# Mutating a minibinder against an Rrf2 family regulator

The target was an Rrf2 family transcriptional regulator from an Actinomycetes bacterium.

Target sequence: MISITAKAPYGISALVELALSPEGTPVPAAEIARKRGIPPQFLEQICATLRRAGLLVSQRGVKGGFRLAKPASEITALEVVEILDGSLGAGAEGVFRDAADAARAVLGKRTIEELAKSEAGGASPMYFI

Starting binder, 65 residues: SREEKRERLRAFLRKEFGKNADEILEEMKENGAMSDALIEELREMMREAFEAATEKIVDRVFPDQ

Folding the sequences together gives this model.
């Protein structure tokens, strides 16, 4: 009904890594995988999907890798979830459609920039919220 | 009672909606895949999304009035 696979959280982690990197500088997929502890083959699948959806651009060669195709402030958590895990509530009707829309509204208010700032801003790692 | 039925439905929906998310995020934390800050931010975001969906269903099935 409303469910999420590992693709969305790992994809968000990869996008946060790119958002924290110097603007315009591609990051090799191997470096993303190493820094974020993402299985390399899984990251390749995630990045290919995100590139096809227009969230990443790739650059070939020795200085190659991935970079964001648009500002991190314009990439919502919702679109990452739906690109990687499929539309929330696809095929749902009635109250289940309403429930999916309520979840989509929450996810649509959060951006990769905000998530990156939370990590880079030194939010306390010691509290459990 | 109505409130008891609402709470039982909430418990069921919380389990259904959060079934995989908690396991995924815990595994990523154990593997060092994210900082604790990012994991907790994603956990809160997912919790908020699932609670919003849960309340929509609970309010339709067992209205508070």
């Amino acid at each position: 009904m409303i469910s999420i696979t590992a693709k969305a959280p790992y994809g968000i982690s990869a996008l946060v890594e790119l958002a924290l990197s110097p603007e315009g500088t591609p990051v090799p997929a191997a470096e993303i995988a190493r820094k974020r502890g993402i299985p390399p083959q899984f990251l390749e699948q995630i990045c290919a999907t995100l590139r096809r959806a227009g969230l990443l651009v790739s650059q070939r060669g020795v200085k190659g890798g991935f970079r964001l195709a648009k500002p991190a402030s314009e990439i919502t958590a919702l679109e990452v979830v739906e690109i990687l895990d499929g539309s929330l509530g696809a095929g749902a009707e009635g109250v289940f459609r309403d429930a999916a829309d309520a979840a989509r509204a929450v996810l649509g208010k959060r951006t990769i920039e905000e998530l990156a700032k939370s990590e880079a801003g030194g939010a306390s790692p010691m509290y459990f919220i | 009672s109505r409130e008891e039925k609402r709470e039982r439905l909430r418990a069921f929906l919380r389990k259904e909606f959060g079934k995989n998310a908690d396991e995924i995020l815990e595994e990523m934390k154990e593997n060092g895949a994210m900082s604790d800050a990012l994991i907790e931010e994603l956990r809160e975001m997912m919790r908020e999304a699932f609670e919003a969906a849960t309340e929509k269903i609970v309010d339709r099935v067992f209205p508070d009035q």

Every structure and outcome here is a computed prediction, with no experimental confirmation.

## 1. M28E and A37Y

The M28E and A37Y changes seemed to hurt predicted binding, so the starting design remained the reference. In the binder's first helix, M28 had rested against target P9 and Y10. Glutamate hydrogen-bonded to Y10 but let go of P9, perhaps a poor trade for greasy contact. On the second helix, the new tyrosine reached target G122.

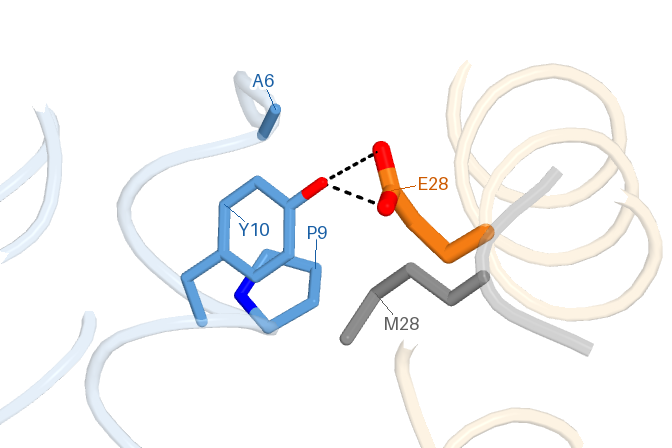
M28E near target A6, P9 and Y10, with the old side chain gray, the new one orange and target residues blue. Dashes in these pictures mark polar contacts in a single prediction; the text goes by what most predictions agree on, which may be fewer bonds.

## 2. E40D, A49T and A53L

Relative to the reference, E40D, A49T and A53L lowered predicted affinity sharply. Binder position 40 had no lasting contact either way. Further along the second helix, threonine kept A49's contacts with target A103 and L107 but lost V106, while L53 reached beyond target A99 to I2 and A103. Larger side chains may have wedged these closely fitted helices apart.

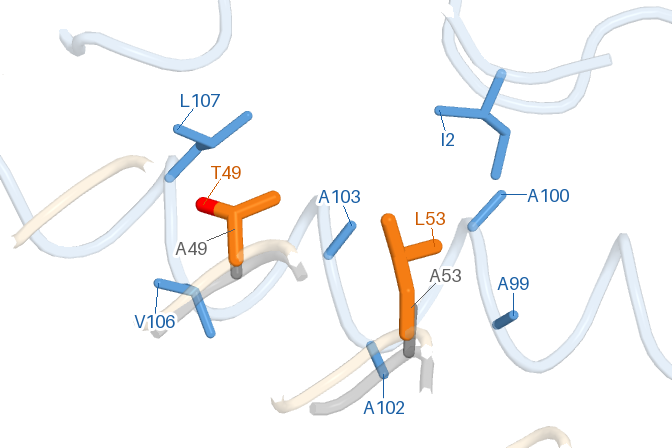
A49T and A53L with target I2, A99, A103, V106 and L107.

## 3. A33L and L38F

With A33L and L38F, the binder ranked above the reference in predicted binding, and both mutations were carried forward. In the loop between the helices, A33 had only grazed the target, whereas leucine leaned on target K35. Early in the second helix, F38 kept leucine's contacts with target V16, L115 and E119 and added S13. The ring plausibly filled this partly hydrophobic site more fully, though either mutation could explain the gain.

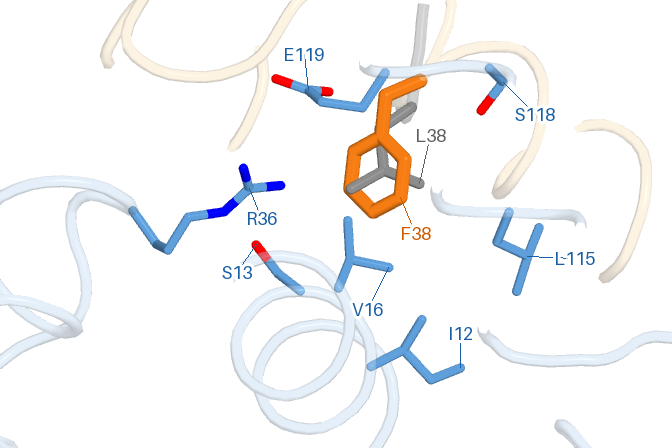
L38F among target S13, V16, L115 and E119.

## 4. A49G and A52L

The variant carrying A49G and A52L was predicted to bind much more weakly than the reference. Binder A49 had nestled against target A103, V106 and L107, and A52 against target A102. Both replacements made only glancing contact. Glycine removes a methyl group and tends to destabilize helices, while leucine may have been too long for alanine's spot.

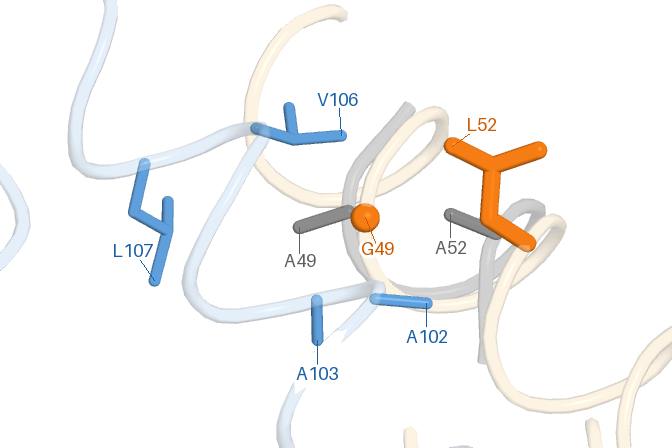
A49G and A52L opposite target A102, A103, V106 and L107.

## 5. E41K and A49P

For the E41K and A49P variant, expected binding was far weaker than the reference's, and no reliable complex emerged. Binder E41 had formed a salt bridge with target R110, which lysine would be likely to repel. Proline lacks the backbone NH that a helix needs and could have kinked the second helix mid-interface. Either might have been enough.

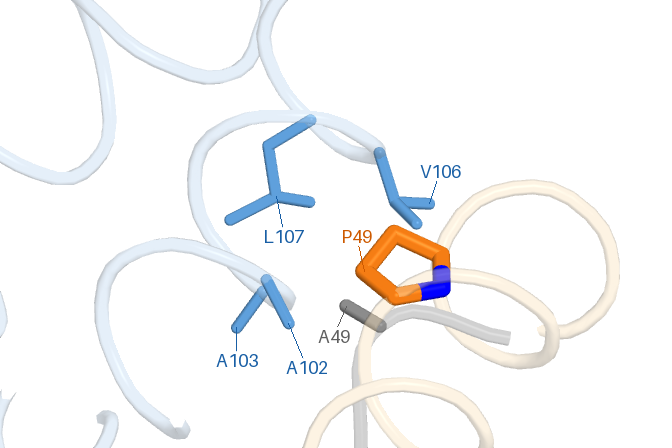
A49P laid onto the earlier design's pose, beside target A103, V106 and L107.

## 6. M28L, E48Y and R60L

Against the target, the form with M28L, E48Y and R60L performed far worse than the reference in the prediction. Binder L28 held target Y10 but lost P9, as glutamate had. On the second helix, Y48 only brushed target V106, where E48 had made firm contact. L60 stayed beside target V95 and D98 but could not reproduce arginine's salt bridge to D98. These losses may have added up.

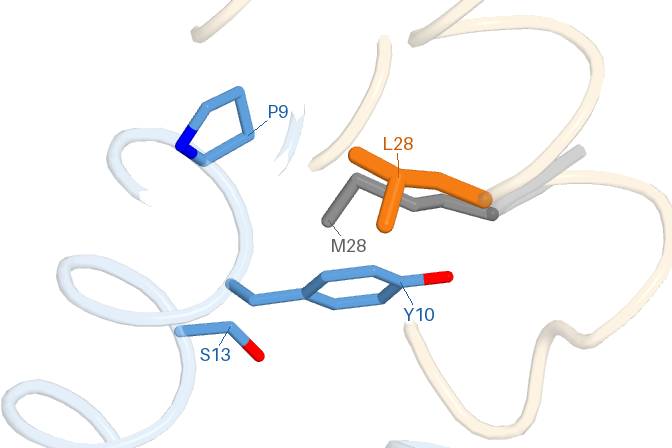
M28L beside target P9, Y10 and S13.

## 7. L42N and A52P

The L42N and A52P changes seemed to damage predicted binding badly, leaving no trustworthy placement for the binder. Its L42 had lain against target L115, and its A52 against target A102. Asparagine is a poor partner for a hydrocarbon surface, and proline again threatened the second helix, so both were plausible causes.

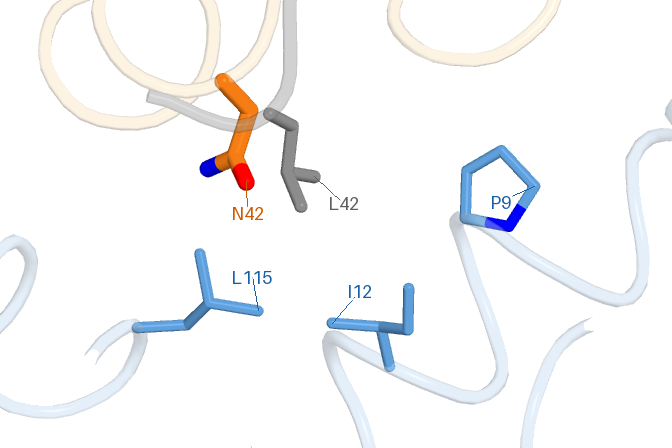
L42N laid onto the earlier design's pose, near target P9, I12 and L115.

## 8. E27F, S35H and L42W

E27F, S35H and L42W together lowered the computed affinity relative to the reference. The binder's new aromatic residues found partners: F27, on the first helix, met target A6, Y10 and F42, while W42 traded target L115 for I4, A8, P9 and I12. In the loop, however, S35's hydrogen bonds to target E119 gave way to histidine resting on target R36. The extra bulk may have disturbed more than it added.

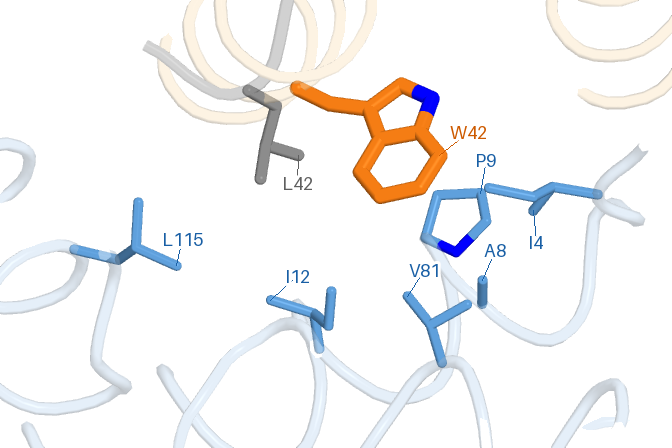
L42W among target I4, A8, P9, I12 and L115.

## 9. N20Q and F38I

With N20Q and F38I, the binder ranked far below the reference in predicted binding. Q20, on the first helix, gained a hydrogen bond to the backbone of target I2. But where binder F38 had covered target S13, V16, L115 and E119, isoleucine retained only E119. Its branch next to the backbone may have denied it the reach of either phenylalanine or the original leucine.

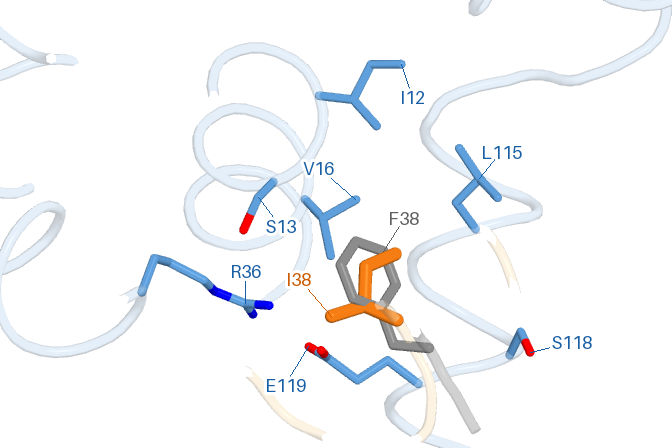
F38I with target S13, V16, L115 and E119.

## 10. N20L and A37V

The N20L and A37V variant was predicted to bind far more weakly than the reference. Binder N20 had just skimmed target S3 and I4, and leucine made no steady contact. V37 settled against target G122. Elsewhere, binder F17 lost target I2 and binder F38 lost target L115, but the small changes at the mutated sites did not explain so large a drop.

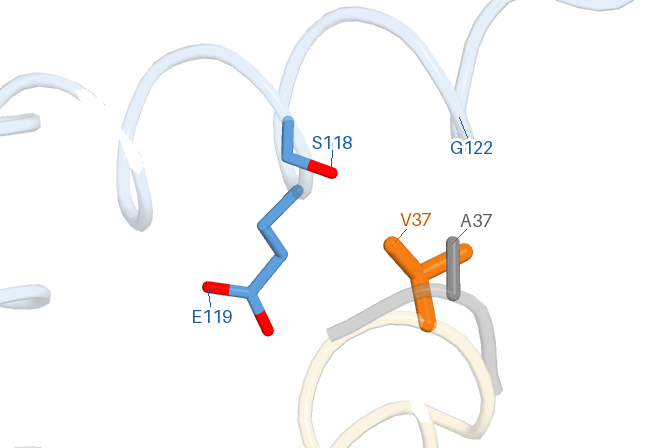
A37V near target S118, E119 and G122.

## 11. A37K and F38R

For A37K with F38R, expected binding fell far short of the reference's, and the model could not settle on a complex. Binder A37 had hardly met the target, but F38 had covered target V16 and L115. Arginine would bring a charge to that greasy patch, a cost that nearby target E119 may not have offset. The lysine's share was unknown.

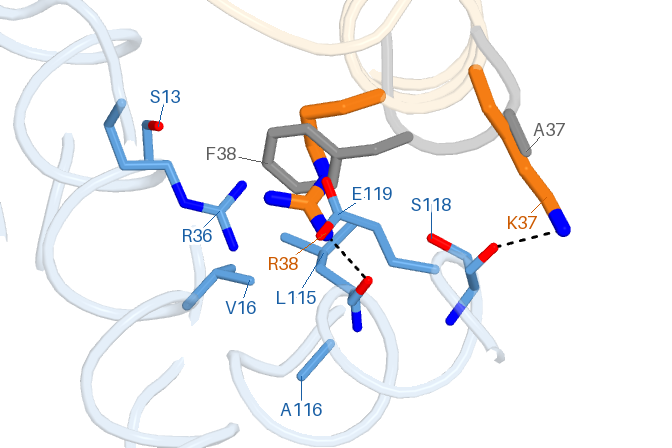
F38R and A37K near target V16, R36, L115 and E119.

## 12. F38L and A49K

The form with F38L and A49K performed far worse than the reference in the prediction, again without a dependable pose. Leucine at binder position 38 had been accommodated in the starting design, which pointed suspicion at A49K. A long, charged lysine would be hard to fit where a methyl group had faced target A103, V106 and L107.

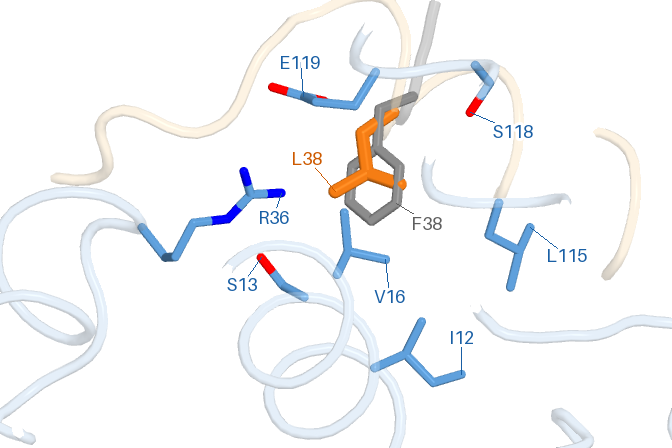
F38L laid onto the earlier design's pose, among target S13, V16, L115 and E119.

## 13. L33G, M34P and M46L

The L33G, M34P and M46L changes seemed to help predicted binding, and this variant became the reference. In the binder's loop, G33 gave up leucine's hold on target K35, while P34 kept methionine's contact with target R36. On the second helix, L46 retained target I4 but not P9. Elsewhere, binder I24 gained target I4 and binder N31 hydrogen-bonded to target Y10, although binder F38 and L42 lost target L115.

The contacts alone gave no clear reason for the gain. Flexible glycine beside rigid proline may have favored a useful turn, but neither was tested alone.

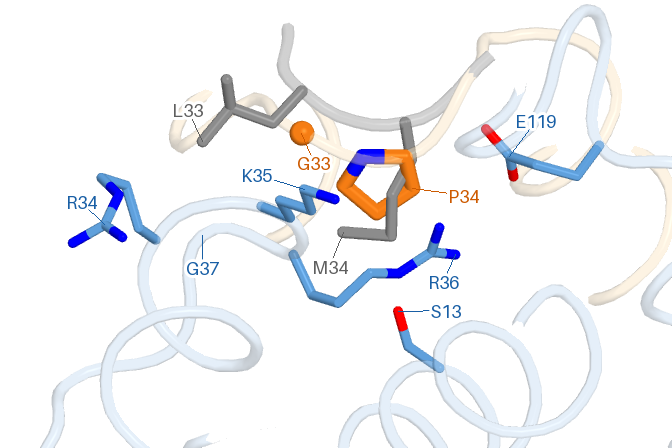
L33G and M34P beside target K35, R36, G37 and E119.

## 14. E27L, M28S and M45W

Relative to the reference, E27L, M28S and M45W cut predicted affinity steeply. Binder position 27 remained marginal, and the short S28 scarcely reached target P9 and Y10. On the second helix, M45 had lain among target A77, L107, R110 and L115, and tryptophan swapped L107 for E114. Binder P34 and F38 also lost target R36 and E119, respectively, suggesting that the mutations had shifted the fit.

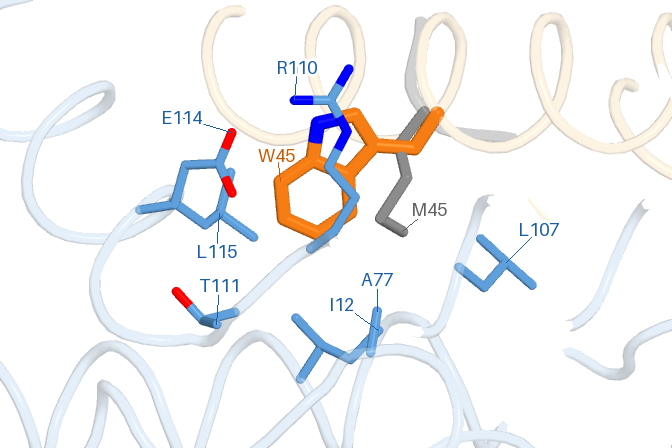
M45W among target A77, L107, R110, E114 and L115.

## 15. K15R, N20H and M45L

With K15R, N20H and M45L, the binder ranked about level with the reference in predicted binding, so the reference stayed. Binder position 15 made no consistent contact, and H20 grazed target I4 as asparagine had. L45 kept target L107 and R110, added V106, and lost A77 and L115. A hydrophobic side chain of about methionine's size apparently sufficed.

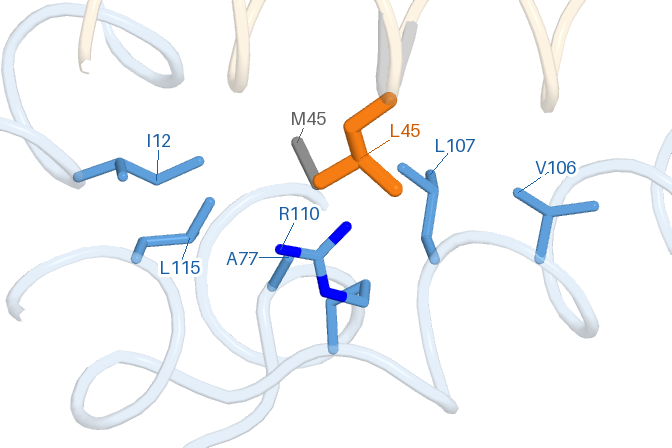
M45L with target A77, V106, L107, R110 and L115.

## 16. G33A and F50M

The variant with G33A and F50M was predicted to bind more weakly than the reference. Binder A33 made firmer contact with target R36 than glycine had, but may have constrained the turn before P34. On the second helix, F50 had rested on target I2, whereas methionine lost it and only brushed target I4. Removing that ring plausibly loosened the grip on the target's N-terminus.

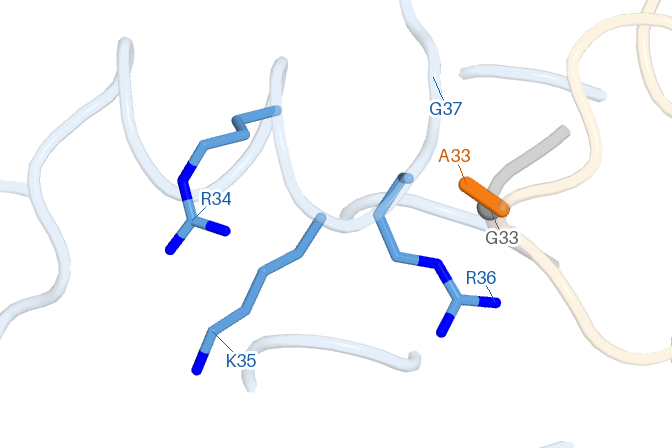
G33A beside target K35, R36 and G37.

## 17. N20H, M45L and D64S

For the N20H, M45L and D64S variant, expected binding was roughly on par with the reference's, which was retained. Binder H20 again skimmed target I4, and L45 again held target L107 and R110. Position 64, in the binder's tail, stayed clear of the target with either residue. The repeat supported leucine as a workable substitute for M45, at least alongside H20.

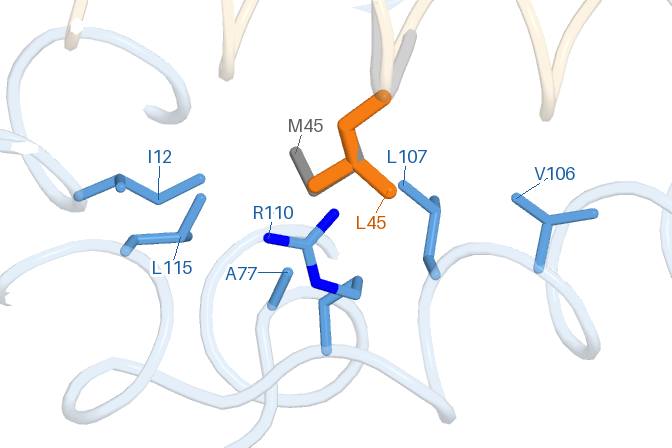
M45L near target A77, L107, R110 and L115.

## What the predictions favor

The best design was variant 13, which differed from the start by A33G, M34P, L38F and M46L. It was predicted to bind better than the start, with a confidently modelled interface.

Final binder: SREEKRERLRAFLRKEFGKNADEILEEMKENGGPSDAFIEELREMLREAFEAATEKIVDRVFPDQ

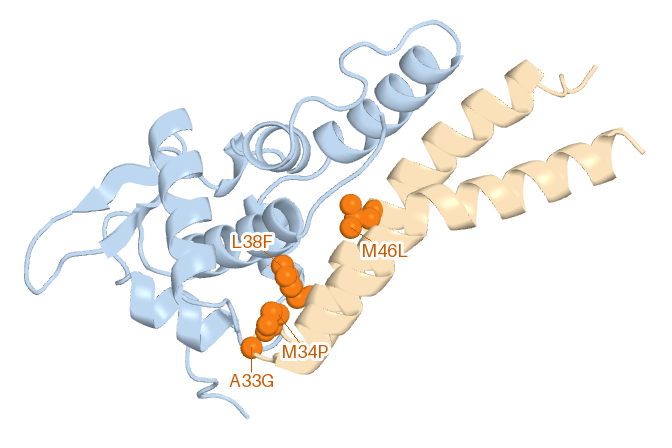
The whole final complex, with the target pale blue, the binder pale orange and side chains that differ from the start as orange spheres.

Because mutations came in groups, preferences at single positions remain inferences. The predictions favored an unbroken second helix with hydrophobic side chains sized to the target: phenylalanine at binder position 38 against target S13 and V16, leucine at 42 against target I12, and methionine or leucine at 45 against target L107. Binder positions 49, 52 and 53 suited alanine, close against the target helix running from A99 to L107. Every variant that replaced A49 fared far worse.

Binder F17, I24, L46 and F50 gave nonpolar cover to target I2 and I4, while binder M28 spanned target P9 and Y10, and binder I57 met target V95 and F96. Around these, the favored design kept polar links from binder N31 to target Y10, S35 to target E119, and E41 to target R110, with glycine and proline at loop positions 33 and 34.

The predictions argued against proline in the second helix, charged or polar residues at binder positions 38, 42 and 49, bulk at the alanine sites, and tryptophan at 42 or 45. Keeping a close fit generally appeared to matter more than reaching additional target residues.